The target is a ribosomal protein eL8/eL30/eS12/Gadd45 domain-containing protein from the TACK group of archaea, and the sequence used may be one domain of it. Its site spans helices, loops and a little strand, mixing hydrophobic side chains with charges of both signs.

Target sequence: MKILNKSQIEGFLSQVVKKGKIIYGTNEVLEELKGSKAVIVSQSIKPNVRQKLYRDCKKNSIPIIEYDGSSIELGRAIGKNFRISVLSIKSTGGYDLKEILPEVKS

Starting design, a helical minibinder of 90 residues: PRALMDYILDRAQELIDEKEEEAVVNAASAEEFNRGADRLMEGQRERFRELLARYRGQLSEAEIRELRREAEGALAGFREYLLERFRRRQ

The predicted pose of the binder on its target:
Amino acid sequence: MKILNKSQIEGFLSQVVKKGKIIYGTNEVLEELKGSKAVIVSQSIKPNVRQKLYRDCKKNSIPIIEYDGSSIELGRAIGKNFRISVLSIKSTGGYDLKEILPEVKS
Amino acid sequence: PRALMDYILDRAQELIDEKEEEAVVNAASAEEFNRGADRLMEGQRERFRELLARYRGQLSEAEIRELRREAEGALAGFREYLLERFRRRQ
Repeated sequence: MKILNKSQIEGFLSQVVKKGKIIYGTNEVLEELKGSKAVIVSQSIKPNVRQKLYRDCKKNSIPIIEYDGSSIELGRAIGKNFRISVLSIKSTGGYDLKEILPEVKS
Repeated sequence: PRALMDYILDRAQELIDEKEEEAVVNAASAEEFNRGADRLMEGQRERFRELLARYRGQLSEAEIRELRREAEGALAGFREYLLERFRRRQ
């Protein structure tokens, strides 16, 4: 199993923000969860929000990626200077999503 | 020191009331939006001041200056985000 580090996720996001489509914010992500390619959650997310997000993503077969950083750091990764605790990738813009998905084959 | 500064920034913004935020975004006019957004921003400044006072002794004066600059930048960025959402709902 390949464990992605914080920098790999940040690098991927910096590319996707230019050519793909990302939505962010708890309500925005949950309201448009269907069709998401992946959801990324920060370590700072509130427990009840994390629980609901995992439940809804499992129901819709959407992979969740745990970002090993704060919400401030996740915001920086997509060019924002405020906290973002959850975001969804709607389109990668041609980048391979598998680069940031955990590999299960071991 | 960077980790503490990021912790303070993150915690200052963590306690935004979701209902209050949605009310600001759903304002009926730009004037109503501006009043609501200003109220939210002042609340976040107040929380930041409380956190800074608590941890001030663990930061240098240079770090405090940088942290204040980053906090104001974050407030400005968050306000722009709210404005974008407000405009989409018009």

Every structure and binding outcome here is a computational prediction, and none comes from an experiment. Each step mutates the baseline, meaning the best design so far, and is judged against it.

## Step 1: Q13V

Q13V, in binder helix 1, is predicted to impair binding severely. Q13 rests against target F82 and R83 and hydrogen bonds to the R83 backbone. With valine, no reliable binding pose emerges, perhaps because its short, branched side chain has neither the reach nor the polar tip of glutamine.

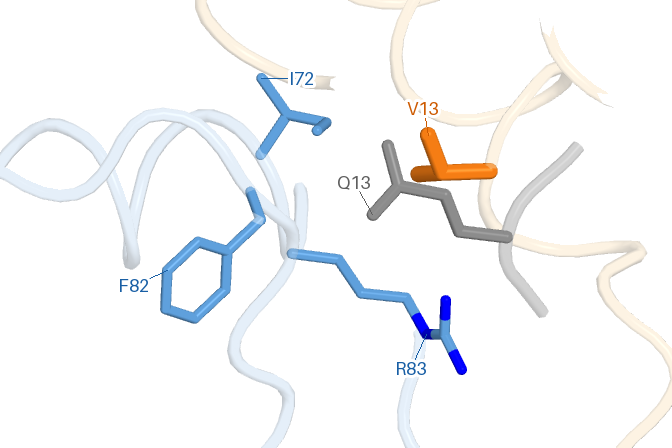
Q13V beside target I72, F82 and R83, with the old side chain gray, the new one orange and target residues blue. These views use one predicted model apiece and draw its polar contacts as dashes; the text follows the consensus of the predictions, so the two can differ.

## Step 2: E18D

Predicted affinity increases with E18D, in helix 2, and this variant becomes the baseline. E18 only grazes target T26 and N27, and the shorter aspartate does the same while also brushing V49. Elsewhere, binder A74 settles against target F82. That packing may help, since the local contacts explain little.

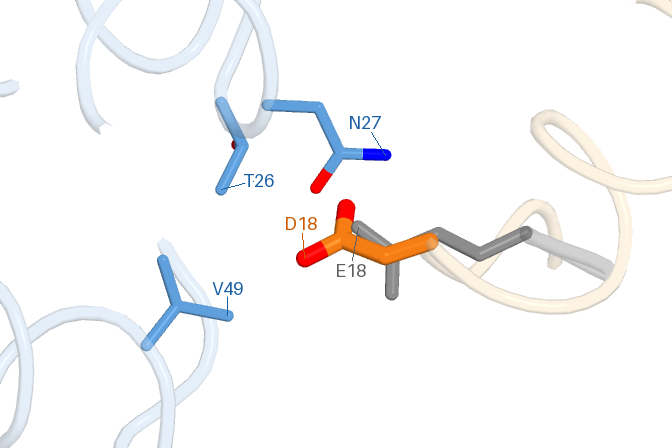
E18D near target T26, N27 and V49.

## Step 3: Y81R

Y81R, in helix 4, underperforms badly in silico. The tyrosine packs against target Y24 and F82 and hydrogen bonds to E28 and the Y24 backbone. Arginine could in principle pair with E28, yet the variant cannot be placed with confidence, suggesting that this patch prefers an aromatic ring.

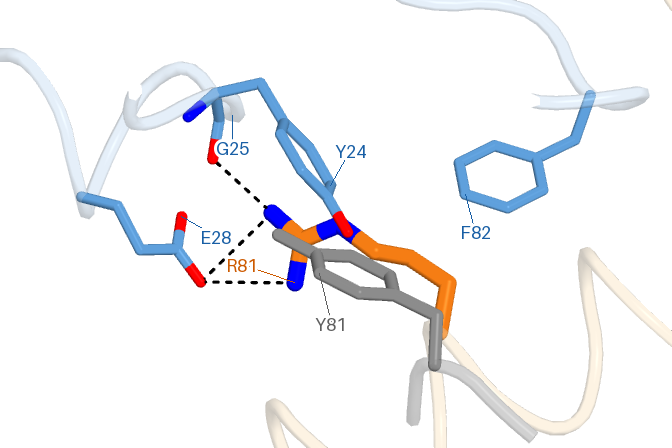
Y81R among target Y24, G25, E28 and F82.

## Step 4: D6E

With D6E, in helix 1, predicted affinity decreases sharply. D6 forms a salt bridge with target R76 while lying close to the acidic E73. Glutamate keeps the charge but yields no dependable pose. Its extra methylene may put the carboxylate at a poorer spot between attraction and repulsion.

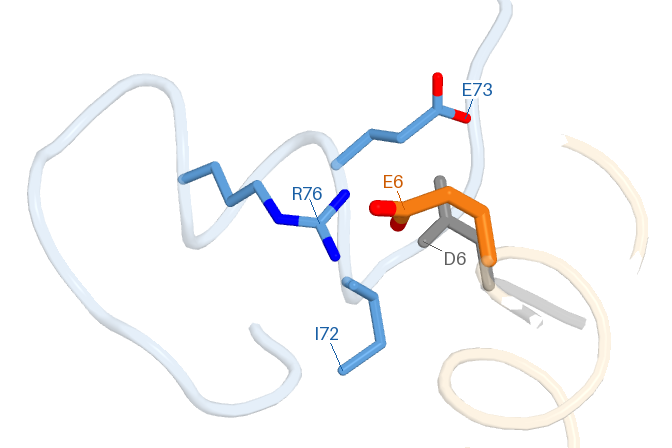
D6E laid onto the earlier pose, with target I72, E73 and R76.

## Step 5: E70D+G77N

The helix 4 pair E70D+G77N is predicted to impair binding greatly. Shortening E70 removes its salt bridge to target R76. N77 packs against target N81 and F82, which glycine only skims, and hydrogen bonds to N81. The binder shifts, gaining contacts through Q13 and I16 but pulling L9 off target I72. Either mutation could be responsible.

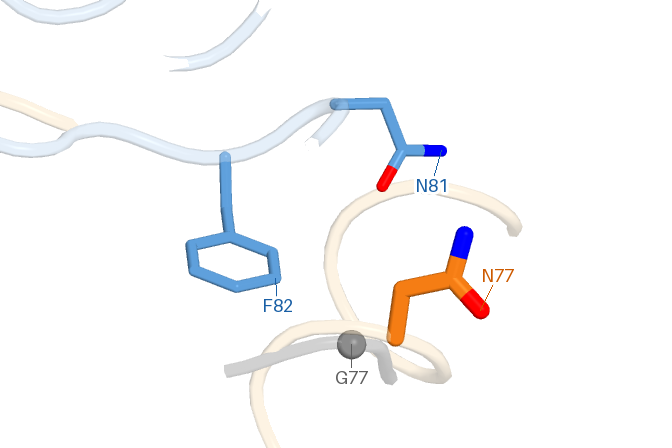
G77N next to target N81 and F82.

## Step 6: Q13M

Q13M underperforms the baseline in silico. Methionine still lies against target R83 and bonds to it through the binder's backbone, but glutamine's bond to the R83 backbone is gone. Binder A74 also leaves target F82. Both replacements tried here lack an amide, which points to a role for that group.

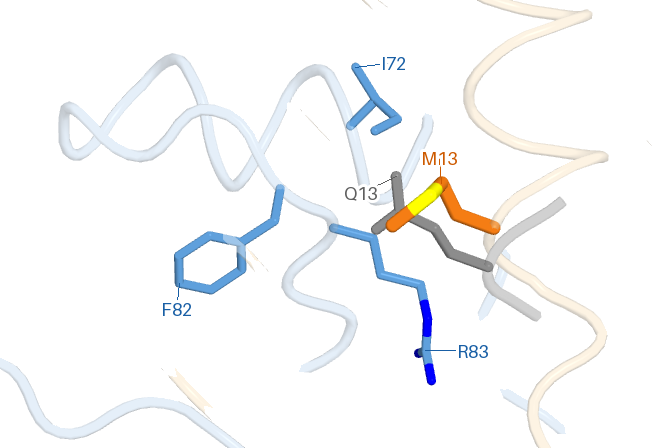
Q13M with target I72, F82 and R83.

## Step 7: D10N+D18K

Predicted affinity decreases steeply with D10N+D18K. In helix 1, D10 forms a salt bridge with target R83, packs against I72, and hydrogen bonds to S44 and the backbones of S71 and I72. Binder D18 makes only glancing contacts. The double mutant has no convincing pose, and although position 10 has more to lose, this step cannot separate the two.

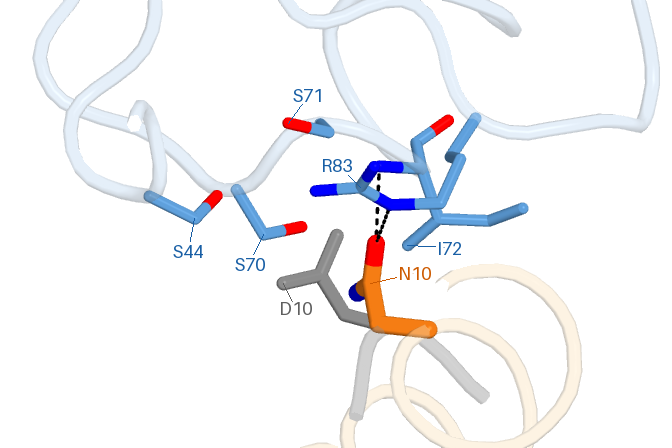
D10N amid target S44, S70, S71, I72 and R83.

## Step 8: D10N

D10N alone is also predicted to impair binding severely. Asparagine keeps the packing against target I72 but loses the hydrogen bonds and the salt bridge. Binder E21 pairs with target R83 instead, without making up the loss. Since the two side chains are similar in size, the carboxylate itself appears to matter.

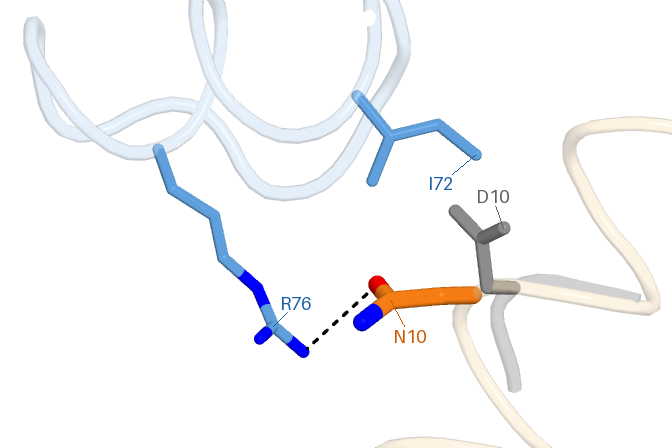
D10N with target I72 and R76, the old binder laid onto the new pose.

## Step 9: D10G+E70D

D10G+E70D decreases predicted affinity. Glycine retains only a faint contact with target I72, and D70 again fails to hold target R76. New links form from binder E14 to target S44 and from binder D18 to target K46. These may explain why the decline is milder than with D10N, though neither mutation's share is known.

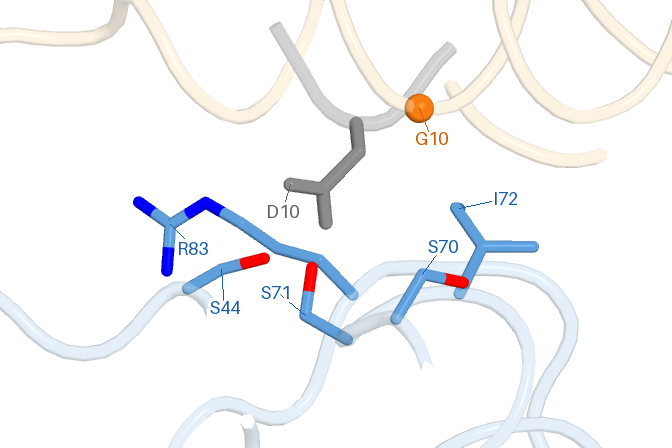
D10G facing target S44, S70, S71, I72 and R83.

## Step 10: L9P+F78D

In silico, L9P+F78D underperforms by a wide margin. L9 in helix 1 covers target I72, and F78 in helix 4 meets target F82. The variant finds no reliable pose. Proline tends to break helices and aspartate is costly to bury, so either could be the cause.

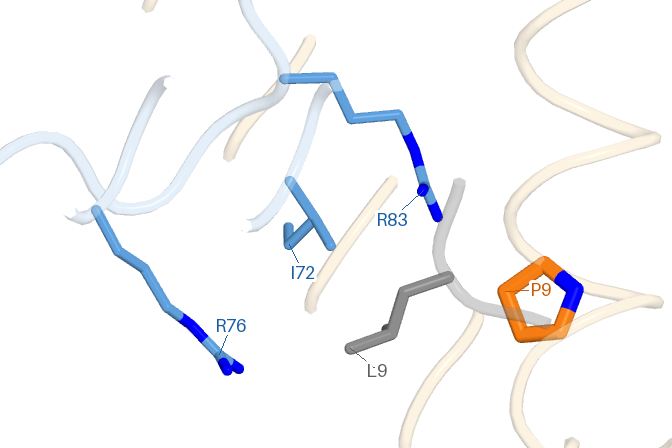
L9P near target I72, R76 and R83.

## Step 11: R85M

R85M, in helix 4, brings a large decrease in predicted affinity. Arginine both packs against target E28 and forms a salt bridge with it. Methionine preserves only the packing, which implicates the lost charge pair. The baseline still carries E18D alone.

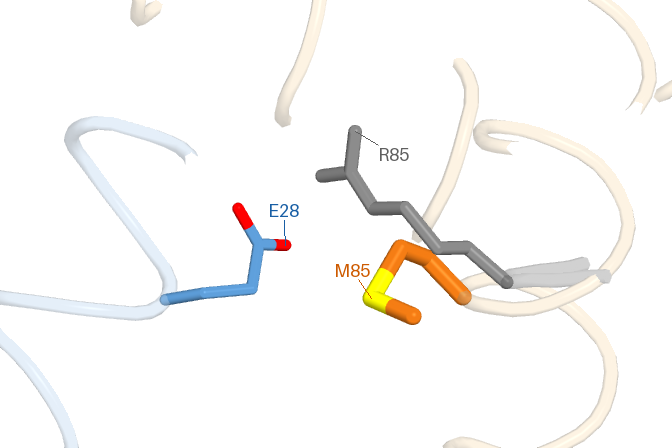
R85M beside target E28.

## Step 12: D18E+N34D

D18E+N34D is predicted to improve binding greatly and becomes the baseline. Where D18 is only in light contact, E18 packs against target T26 and N27, bonds to N27 through its own backbone, and forms a salt bridge with K46. Binder E14 now leans on target K46 and R83, and the backbone of binder I16 bonds to K46.

D18E simply restores the starting residue, however, so N34D is the only difference from the starting design, and that comparison points to N34D. Position 34, in helix 3, has no stable target contact before or after. Its effect may be indirect, through charge or helix arrangement, but the contacts do not establish how.

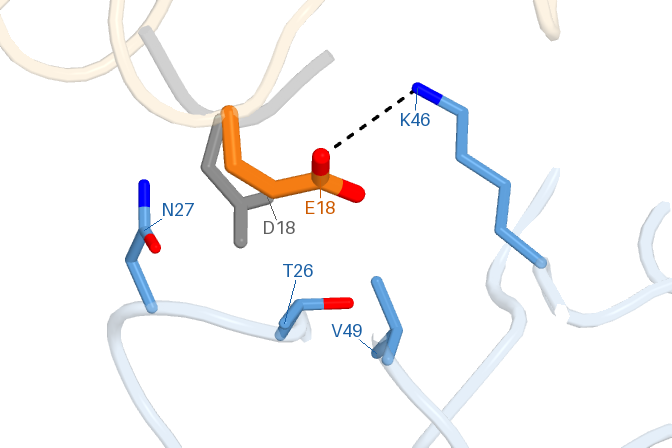
D18E with target T26, N27, K46 and V49.

## Step 13: I16D

I16D, in the loop after helix 1, outperforms the baseline in silico and is carried forward. The backbone hydrogen bond to target K46 persists, and binder E14 gains a salt bridge with target R83. Aspartate may suit the loop's shape or its basic surroundings, although it makes no salt bridge to the target itself.

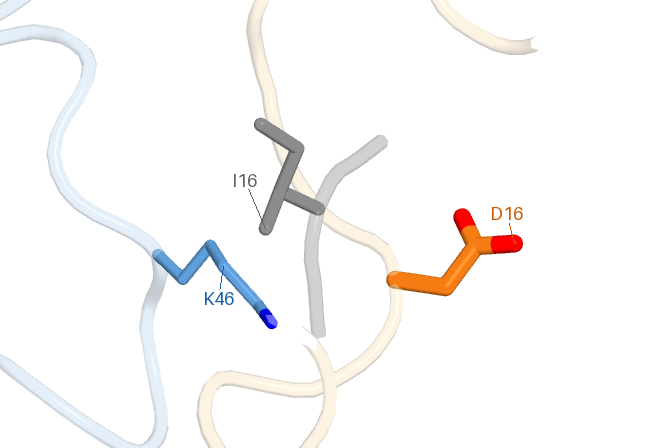
I16D beside target K46, the old binder laid onto the new pose.

## Step 14: D10T+R89Y

Predicted affinity decreases heavily with D10T+R89Y. Threonine only brushes the target site where D10 holds its polar network. In helix 4, tyrosine trades the salt bridges of R89 with target E28 and E31 for a slight touch on E31. Both mutations remove charge pairs, so the loss cannot be assigned to one.

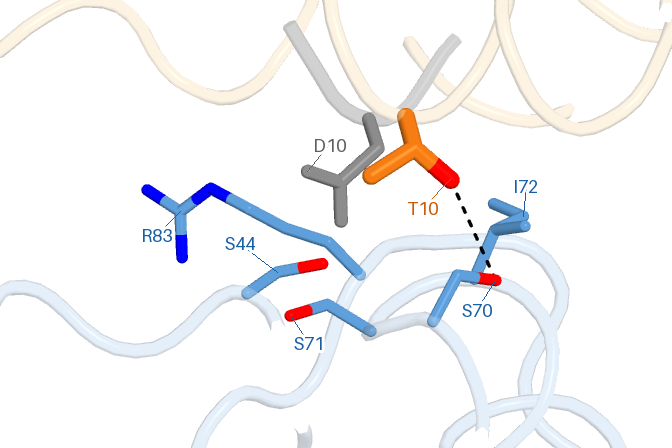
D10T among target S44, S70, S71, I72 and R83.

## Step 15: D16A+G77L

D16A+G77L is predicted to impair binding strongly, and no trustworthy pose results. D16 bonds to target K46 through its backbone, as alanine could also do, while G77 lies just within reach of target N81 and F82. Leucine may crowd that space, but the loop mutation could contribute too.

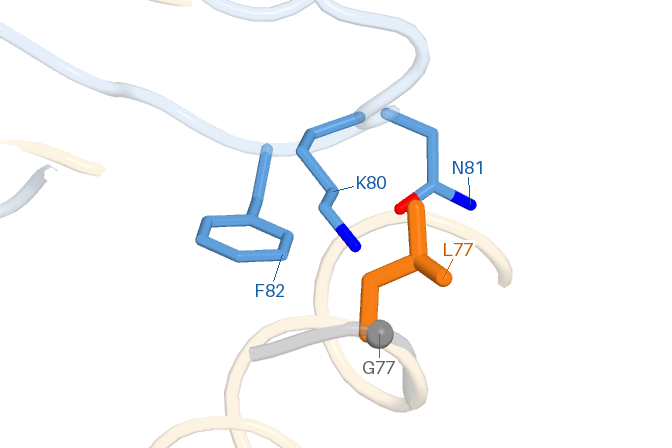
G77L laid onto the earlier pose, with target K80, N81 and F82.

## Step 16: R85K

R85K underperforms in silico. Lysine keeps the positive charge and still lies against target E28, but the salt bridge disappears. Binder A74 also loses target F82, and binder Y81 loses its bond to the target Y24 backbone. Together with R85M, this suggests that arginine's reach and geometry count as well as its charge.

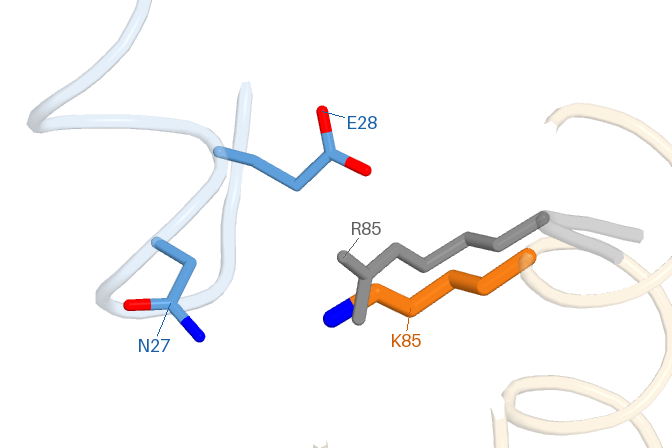
R85K near target N27 and E28.

## The final design

The best design overall comes from step 13. It differs from the start by I16D+N34D, has a confidently modelled interface, and is predicted to bind far better.

Final sequence: PRALMDYILDRAQELDDEKEEEAVVNAASAEEFDRGADRLMEGQRERFRELLARYRGQLSEAEIRELRREAEGALAGFREYLLERFRRRQ

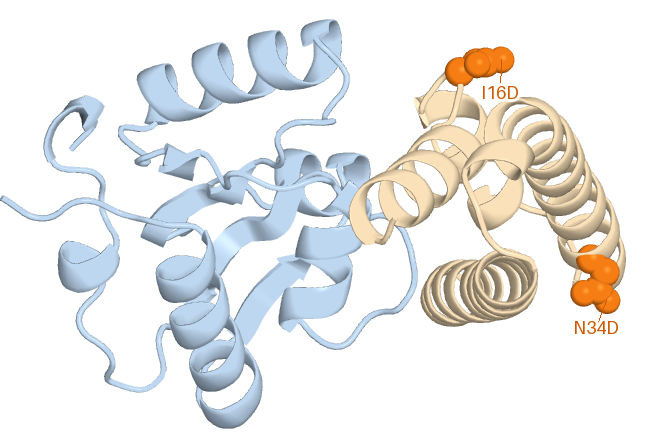
The final complex, with the target pale blue, the binder pale orange and the side chains changed by I16D+N34D as orange spheres.

The predictions favor a binder that surrounds hydrophobic contacts with well-placed charges. On helix 1, they favor aspartate at position 10 for target S44, S71, I72 and R83, aspartate at 6 for target R76, and glutamine at 13 for the target R83 backbone. Beyond it, they favor an acidic stretch of E14, D16 and E18 near target K46 and R83, along with aspartate at 34, whose role is unexplained.

On helix 4, they favor tyrosine at 81 against target Y24 and F82, and arginine at 85 against target E28. Evidence from paired mutations is less certain, but supports hydrophobic L9 and F78 against target I72 and F82, E70 opposite target R76, R89 opposite target E28 and E31, and glycine at 77. The changes to avoid, by these predictions, are neutralizing the salt bridges, putting charges on the aromatic patch, and assuming that a swap of like charge, such as D6E or R85K, preserves a contact.